The starting design is a 64-residue minibinder that lays two helices against Proteophosphoglycan, a protein from Gammaproteobacteria. The target sequence shown may be just one domain of it.

Target: MSKPSKPGDIASNLQFLKKKQGLPPIHSWNPPFCGDIDMRISRDGQWHYNGSPIGREAMVKLFASVLRRDDDDCYYLVTPVEKVRIQVDDAPFVIVRAEIIDGDHGKQYLFTTNIGDKVALDKGHPLVMMEDSLTKEPAPYIRVRDQLNALINRNVFYQLVEESEEIPVEGGVDLVITSQGGQYSLGRVLK

Starting design: MRSSKEKFKRFLYSLAKYYFKSGDKKLSIKELIEEFQEFFRLLKKSGDDDFPFTEDDFREFIKR

A model of the two together, with the target as the first chain:
């Protein structure tokens, strides 16, 4: 079903086109590496060019639509004829909102990224707790697409913990949320 | 070979050409040019004139 277009709402049109038609087929392209550009995504998900924040939401969404993480663990923006490397400090996206909706298989968590994309928590977009190598504290990520993750921001993570179920385990409880019939651990609390 | 700014400019043209010629999107070339022009306006300090694109320049590039 096509979404009605709004006159003068270019950002909405770009997002609508991306969702309706799917992302560009960036993984089918094998372009030559054309070097580094001075673009960086900081840990809070903010895009920067030449040290200055990119404030134009439509351009951020356009760049994100061609963002790819290759097997060398580097991040690139790609077209059919070239790829350029950018910096990503941690994850290229940040989850800023979580909603619970009812579905045929029970609860479904729907996450919203800092650039407005919606991601359902399911087998295709799993939640993974990974330790920060410096602090040893868990950091929560969700797979947005391909090899690209989003860091779940602290307030959303606390919300998930508050909504979680405690499952008895040896020496304590595991904090678990359920989405689309799957269970995802937010960590273990020793008692 | 090319400066980081020139690489970015070339990448932007390549990206725009893909979106203009793709059967998978519905943006007009005018709408895309407007997005790029506003993007560079917001990034610019005074005196940096590498970006804006004129509509004529962009349409000529896309025809290639």
């Amino acid at each position: 079903m096509s979404k009605p277009s709004k006159p003068g709402d270019i950002a909405s049109n770009l997002q609508f086109l991306k969702k309706k038609q799917g992302l560009p087929p960036i993984h089918s392209w094998n372009p030559p590496f054309c070097g580094d550009i001075d673009m960086r995504i900081s840990r809070d998900g903010q895009w920067h060019y030449n040290g200055s924040p990119i404030g134009r939401e439509a351009m951020v969404k356009l760049f994100a639509s061609v963002l790819r993480r290759d097997d060398d663990d580097c991040y690139y923006l790609v077209t059919p004829v070239e790829k350029v490397r950018i910096q990503v400090d941690d994850a290229p996206f940040v989850i800023v909102r979580a909603e619970i909706i009812d579905g045929d298989h029970g609860k479904q968590y729907l996450f919203t990224t800092n650039i407005g994309d919606k991601v359902a928590l399911d087998k295709g977009h799993p939640l993974v707790m990974m330790e920060d190598s410096l602090t040893k504290e868990p950091a929560p990520y969700i797979r947005v697409r391909d090899q690209l993750n989003a860091l779940i921001n602290r307030n959303v993570f606390y919300q998930l913990v508050e909504e979680s179920e405690e499952i008895p385990v040896e020496g304590g409880v595991d904090l678990v949320i359920t989405s689309q019939g799957g269970q995802y651990s937010l960590g273990r609390v020793l008692k | 070979m090319r400066s980081s700014k020139e690489k970015f400019k070339r990448f932007l043209y390549s990206l725009a050409k893909y979106y203009f010629k793709s059967g998978d999107k519905k943006l007009s070339i005018k709408e895309l040019i407007e997005e790029f022009q506003e993007f560079f306006r917001l990034l610019k300090k005074s005196g940096d004139d590498d970006f804006p694109f004129t509509e004529d320049d962009f349409r000529e590039f896309i025809k290639r």

Everything said here about structures and binding is computed, and none of it is measured.

The binder's first helix sets Phe8, Phe11 and Leu15 against a hydrophobic surface that includes the target's Ile37, Tyr49, Phe63, Leu77 and Val84. From the second helix, Phe36 and Phe39 meet target Met59 and its neighbours, while Glu35 forms a salt bridge with target Arg56. Each variant mutates the binder and is compared with the working design, the best one so far.

Q: What happens when p.Phe8Ile and p.Ser14Gly in the first helix are combined with p.Glu35Leu in the second?

A: The variant ranks about the same, and the starting design stays. Of the target's Ile37, Met39, Tyr49 and Phe63, all reached by Phe8, isoleucine keeps only Tyr49. Glycine has no hydroxyl to continue the hydrogen bond to target Thr79. Leu35 gives up the salt bridge but adds nonpolar contact with target Ala58 and Met59, so gains and losses may cancel.

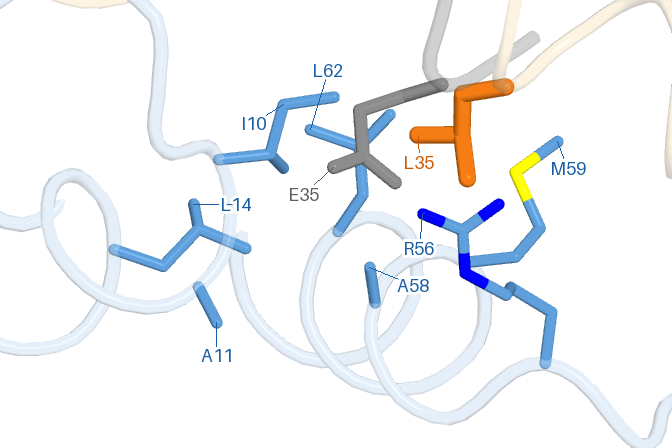
Position 35 in p.Glu35Leu, with the old side chain in gray, the new one in orange and target residues, including Ile10, Arg56, Ala58 and Met59, in blue. Dashes in these pictures mark polar contacts in a single prediction; only those that persist from model to model count as bonds in the text.

Q: What does p.Ser28Glu do in the loop between those helices?

A: Computed binding holds level, and the mutation is not kept. Neither serine nor glutamate makes lasting contact with the target. A salt bridge appears elsewhere, between binder Arg10 and target Glu82, without moving the result.

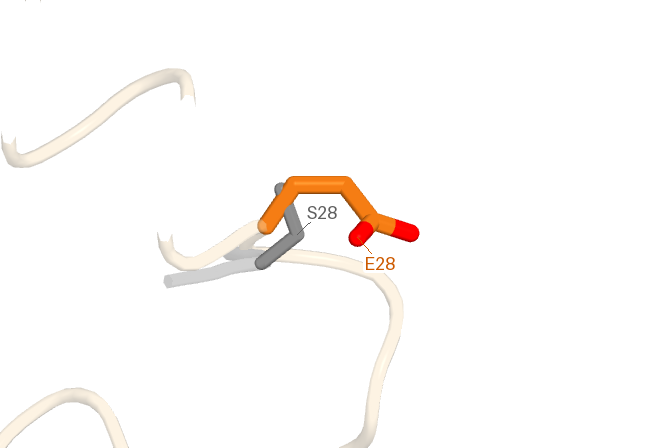
The p.Ser28Glu site, with no target residue near enough to draw.

Q: How do p.Phe8Leu, p.Phe36Trp and p.Glu38Asp fare together?

A: They leave predicted affinity about where it was, so the working design stands. Leu8 retains only target Tyr49, and the bulky Trp36 just grazes target Met59, where phenylalanine met both Met59 and Leu62. Asp38 gains a salt bridge to target Arg56, which may compensate. The binder also shifts its pose, making the mutations harder to read individually.

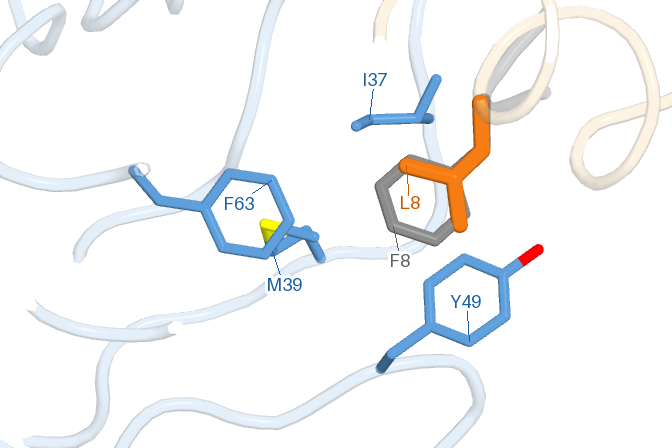
The p.Phe8Leu mutation beside target Ile37, Met39, Tyr49 and Phe63.

Q: What about p.Phe8Asn with p.Phe39His, one in each interface helix?

A: This pair ranks worse and is dropped. Asn8 touches only target Tyr49, while His39 keeps target Ile54 and Met59 but loses Phe63. Both put polar groups against a greasy surface, where shedding water probably costs more than it returns. The variant cannot tell us how the blame divides.

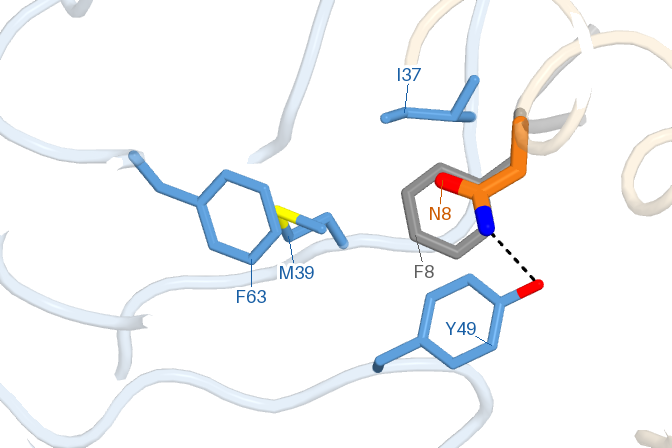
The p.Phe8Asn mutation with target Ile37, Met39, Tyr49 and Phe63 around it.

Q: Does p.Glu34Ala, in the second helix, change anything?

A: The prediction is essentially unchanged, and Glu34 stays. The glutamate only brushes target Ile10 and alanine has no stable contact, so there seems to be little at stake here.

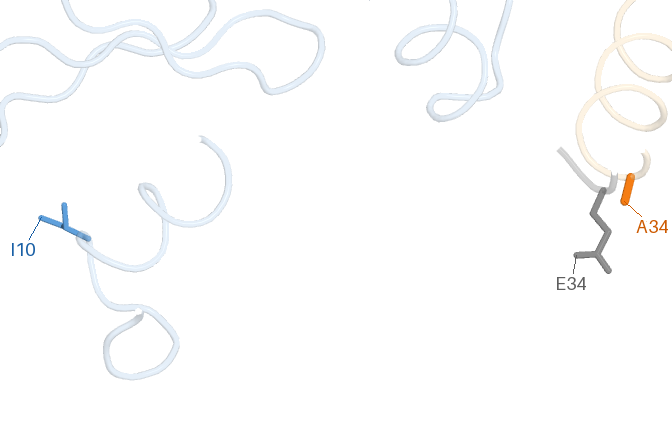
The p.Glu34Ala mutation near target Ile10.

Q: What comes of p.Leu43His, near the end of the second helix?

A: It comes out ahead in the prediction and becomes the working design. Leucine simply rested against target Tyr49. Histidine keeps that contact, extends to target Ser52 and Ile54, and hydrogen bonds to the Tyr49 backbone and to Ser52, while its own backbone bonds to target Asn50. A ring that can both fill space and form hydrogen bonds seems well suited to this partly polar loop.

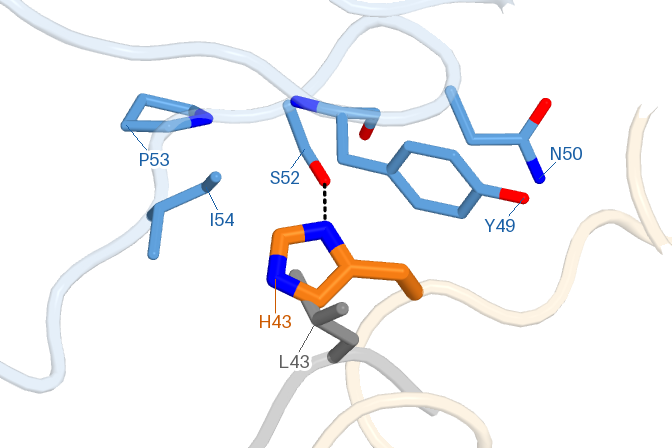
The p.Leu43His mutation alongside target Tyr49, Asn50, Ser52, Pro53 and Ile54.

Q: How does the design respond to p.Lys7Arg in the first helix, plus p.Glu35Ala and p.Leu42Glu in the second?

A: Predicted affinity increases, and all three are carried forward. Lys7 touched only target Gly35, whereas arginine hydrogen bonds to the backbone of target Cys34 and Asp36 and reaches Ile37 and Val84. Ala35 surrenders the salt bridge to target Arg56, but Glu42 forms one, replacing a leucine that had drifted out of steady contact. Binder Glu38 now pairs with that arginine too. The rearranged charges are a plausible source of the gain, though no single mutation can claim it.

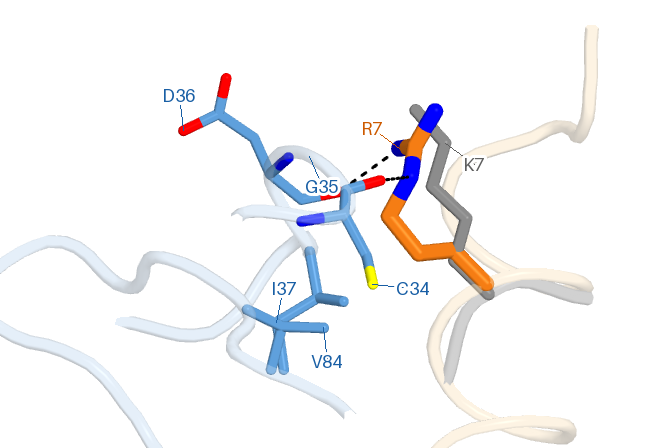
The p.Lys7Arg mutation next to target Cys34, Gly35, Asp36, Ile37 and Val84.

Q: What is the effect of the loop mutation p.Ser28Glu together with p.Asp57Gly in the third helix?

A: The variant ranks better, and both mutations join the working design. Neither position holds a contact with the target before or after, so the contacts offer no explanation. Although p.Ser28Glu was neutral alone, that was in a different background, and the credit cannot safely go to Gly57.

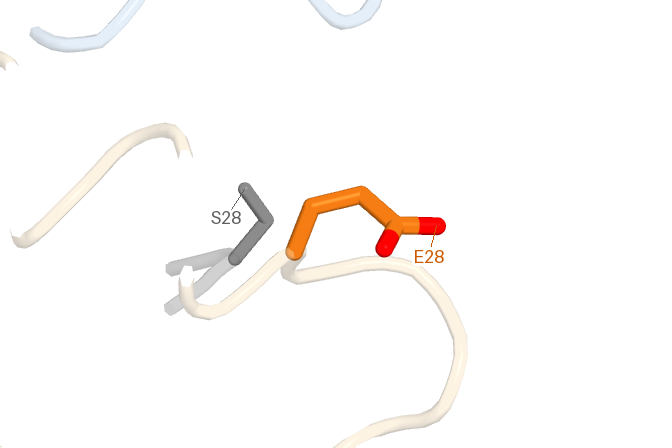
The p.Ser28Glu site, with the old binder laid onto the new pose and no target residue close enough to show.

Q: Where does p.Phe39Trp, in the second helix, leave the design?

A: Computed binding goes down sharply, and Phe39 is retained. Tryptophan still meets target Tyr49, Ile54 and Met59 but loses Phe63. One helical turn away, binder His43 loses its hydrogen bonds to the target's Tyr49 backbone and Ser52. The likely reading is that the larger ring fits this spot poorly and unsettles its neighbour.

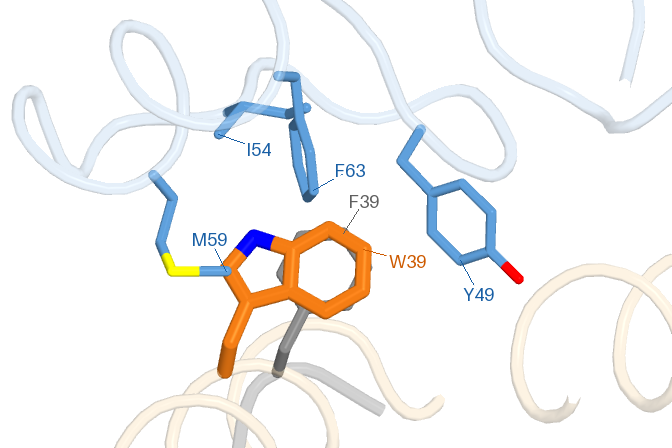
The p.Phe39Trp mutation among target Tyr49, Ile54, Met59 and Phe63.

Q: What if p.Arg7Lys restores the original residue in the first helix?

A: The ranking hardly moves, and the working design keeps Arg7. Lysine forfeits the backbone hydrogen bonds to target Cys34 and Asp36 and falls back to touching Gly35. Arginine's extra contacts look persuasive, yet they seem to add little in this background. That hints that the earlier gain owed more to positions 35 and 42.

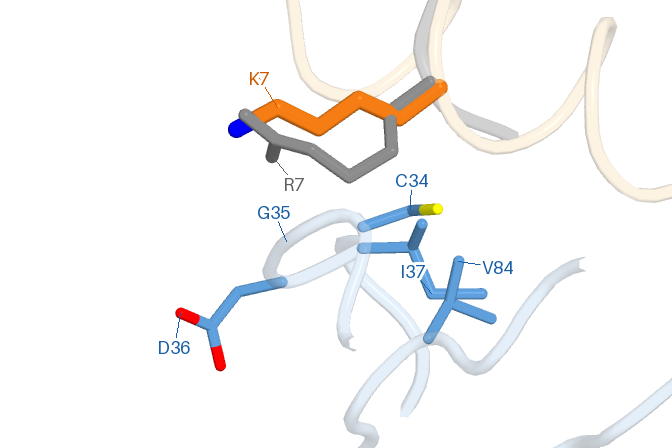
The p.Arg7Lys mutation facing target Cys34, Gly35, Asp36, Ile37 and Val84.

Q: How does p.Glu38Asp in the second helix perform alone?

A: It comes out level in the prediction and is set aside. The shorter aspartate loses the salt bridge and only skims target Arg56. Binder Glu42 may be partner enough for that arginine, or new contacts from the binder's loop to target Asn13 and Leu17 may make up the difference.

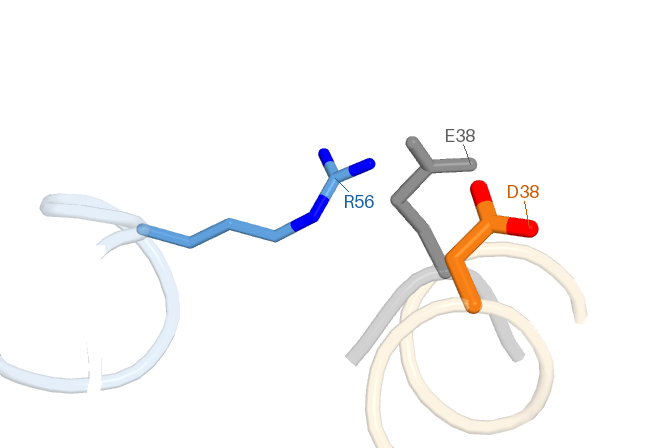
The p.Glu38Asp mutation close to target Arg56.

Q: What does p.Ser4Tyr bring to the start of the first helix?

A: It is expected neither to help nor to hurt, so Ser4 remains. Serine hydrogen bonds to the backbone of target Asp38, while tyrosine instead lies against target Asp36 and Asp38. Exchanging a small polar contact for a broader surface appears to be an even trade.

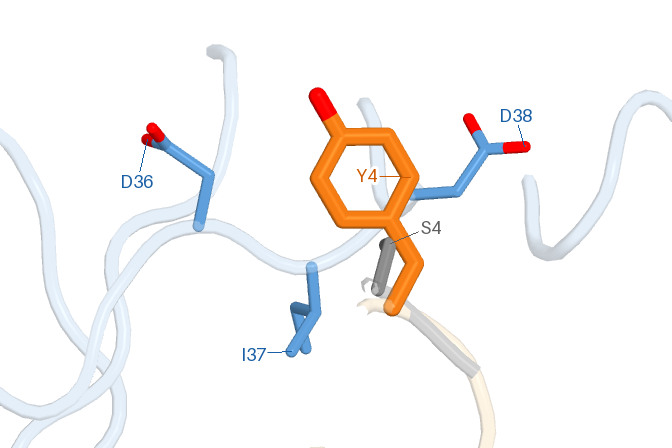
The p.Ser4Tyr mutation by target Asp36, Ile37 and Asp38.

Q: What follows from p.Phe40Leu in the second helix?

A: Computed binding goes up, and Leu40 enters the working design. Phenylalanine touched target Tyr49, whereas leucine has no persistent target contact, so the benefit is probably indirect. Binder Leu12 now meets target Phe63 and binder Glu38 lies against target Arg56, although binder Arg10 loses some contact with target Glu82. Perhaps the smaller side chain lets the helices settle more comfortably.

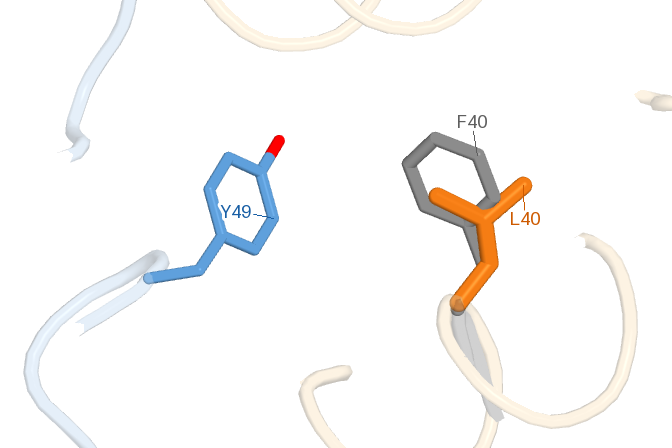
The p.Phe40Leu mutation near target Tyr49.

Q: With Leu40 in place, how does p.Glu38Asp compare?

A: Predicted affinity stays much the same, and Glu38 is kept. Aspartate gives up both the close contact and the salt bridge with target Arg56, leaving a faint touch on target Ile10. Binder Lys45 also slips off target Asn50. Once more, the bridge from position 38 looks dispensable when Glu42 is present.

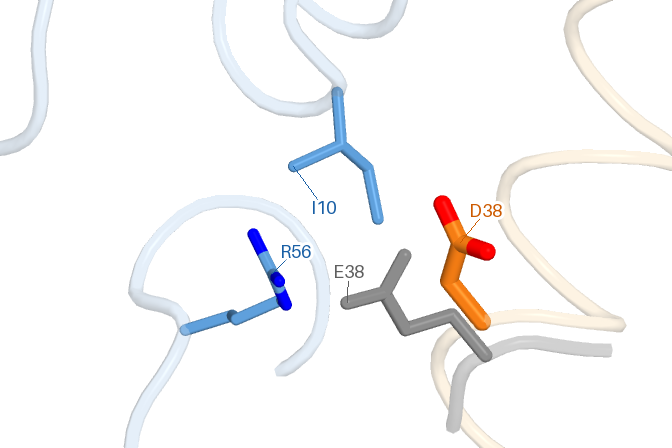
The p.Glu38Asp mutation with target Ile10 and Arg56.

Q: How does p.Phe36Met play out in the second helix?

A: The variant ranks alongside the working design and does not replace it. Phenylalanine sits against target Met59 and Leu62, which the flexible methionine touches only lightly, and binder Glu38 loses some contact with target Arg56. Snug contact from position 36 does not appear essential.

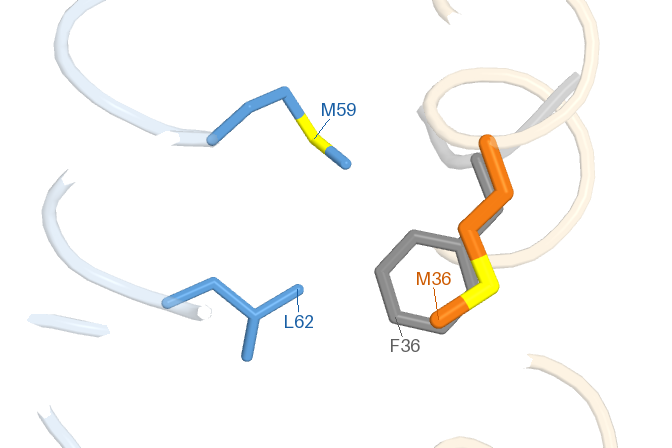
The p.Phe36Met mutation beside target Met59 and Leu62.

Q: What results from p.Phe39Tyr in the second helix with p.Asp48Thr in the loop after it?

A: The pair falls far behind in the prediction and is discarded. Tyr39 keeps target Ile54 and Met59 but loses Tyr49 and Phe63, and Thr48 lacks the aspartate's hydrogen bond to target Asn50. Binder Arg7 also lets go of target Cys34 and Ile37. Either mutation could be responsible, but histidine, tryptophan and tyrosine at position 39 all lose target Phe63, which suggests a site that is particular about shape and polarity.

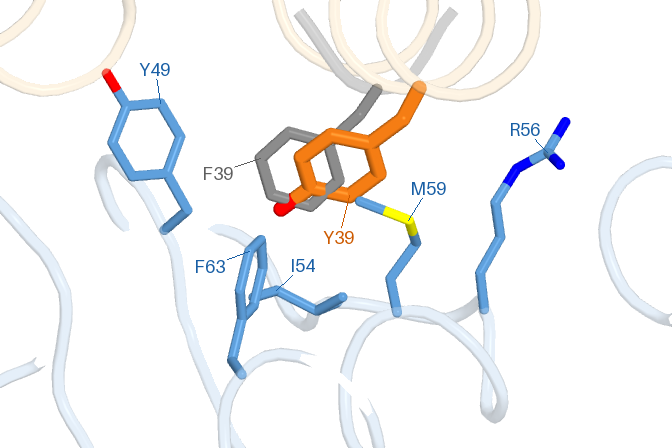
The p.Phe39Tyr mutation amid target Tyr49, Ile54, Arg56, Met59 and Phe63.

The best design overall is the one reached with p.Phe40Leu, which also carries p.Lys7Arg, p.Ser28Glu, p.Glu35Ala, p.Leu42Glu, p.Leu43His and p.Asp57Gly. It ranks far better than the start, and its interface is predicted with confidence.

Final design: MRSSKERFKRFLYSLAKYYFKSGDKKLEIKELIEAFQEFLREHKKSGDDDFPFTEDGFREFIKR

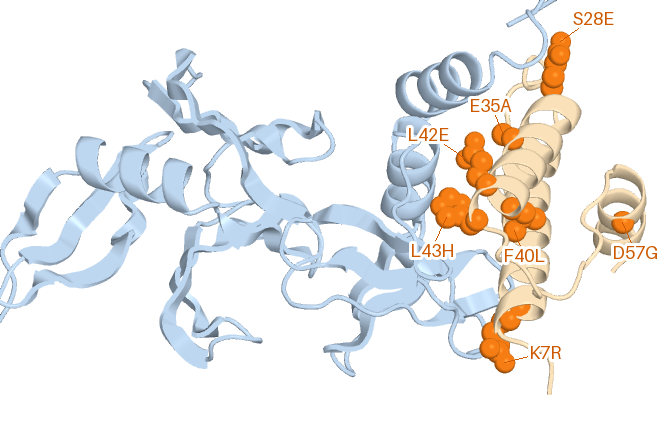
The whole final complex, with the target in pale blue, the binder in pale orange and side chains that differ from the start as orange spheres.

For this target, the predictions favor a hydrophobic centre with polar partners at its edges. Binder Phe39 is the position to protect, its plain ring reaching target Tyr49, Ile54, Met59 and Phe63. Binder Phe8, Phe11, Leu12 and Leu15 extend the nonpolar face, although only position 8 is varied, and it accepts isoleucine or leucine in company with other mutations.

At the edges, the predictions favor histidine at binder position 43 for hydrogen bonds to the target's Tyr49 to Ser52 stretch, and leucine over phenylalanine at 40. They also favor an acidic partner for target Arg56, supplied by Glu42 in combination with Ala35. Binder positions 4, 7, 34, 36 and 38 tolerate the substitutions tried, while Glu28 and Gly57 are favored as a pair for reasons the contacts do not reveal. The changes to avoid are a bulkier ring at 39 and, on the less certain evidence of combined mutations, polar side chains at 8 or 39 and loss of the Asp48 hydrogen bond to target Asn50.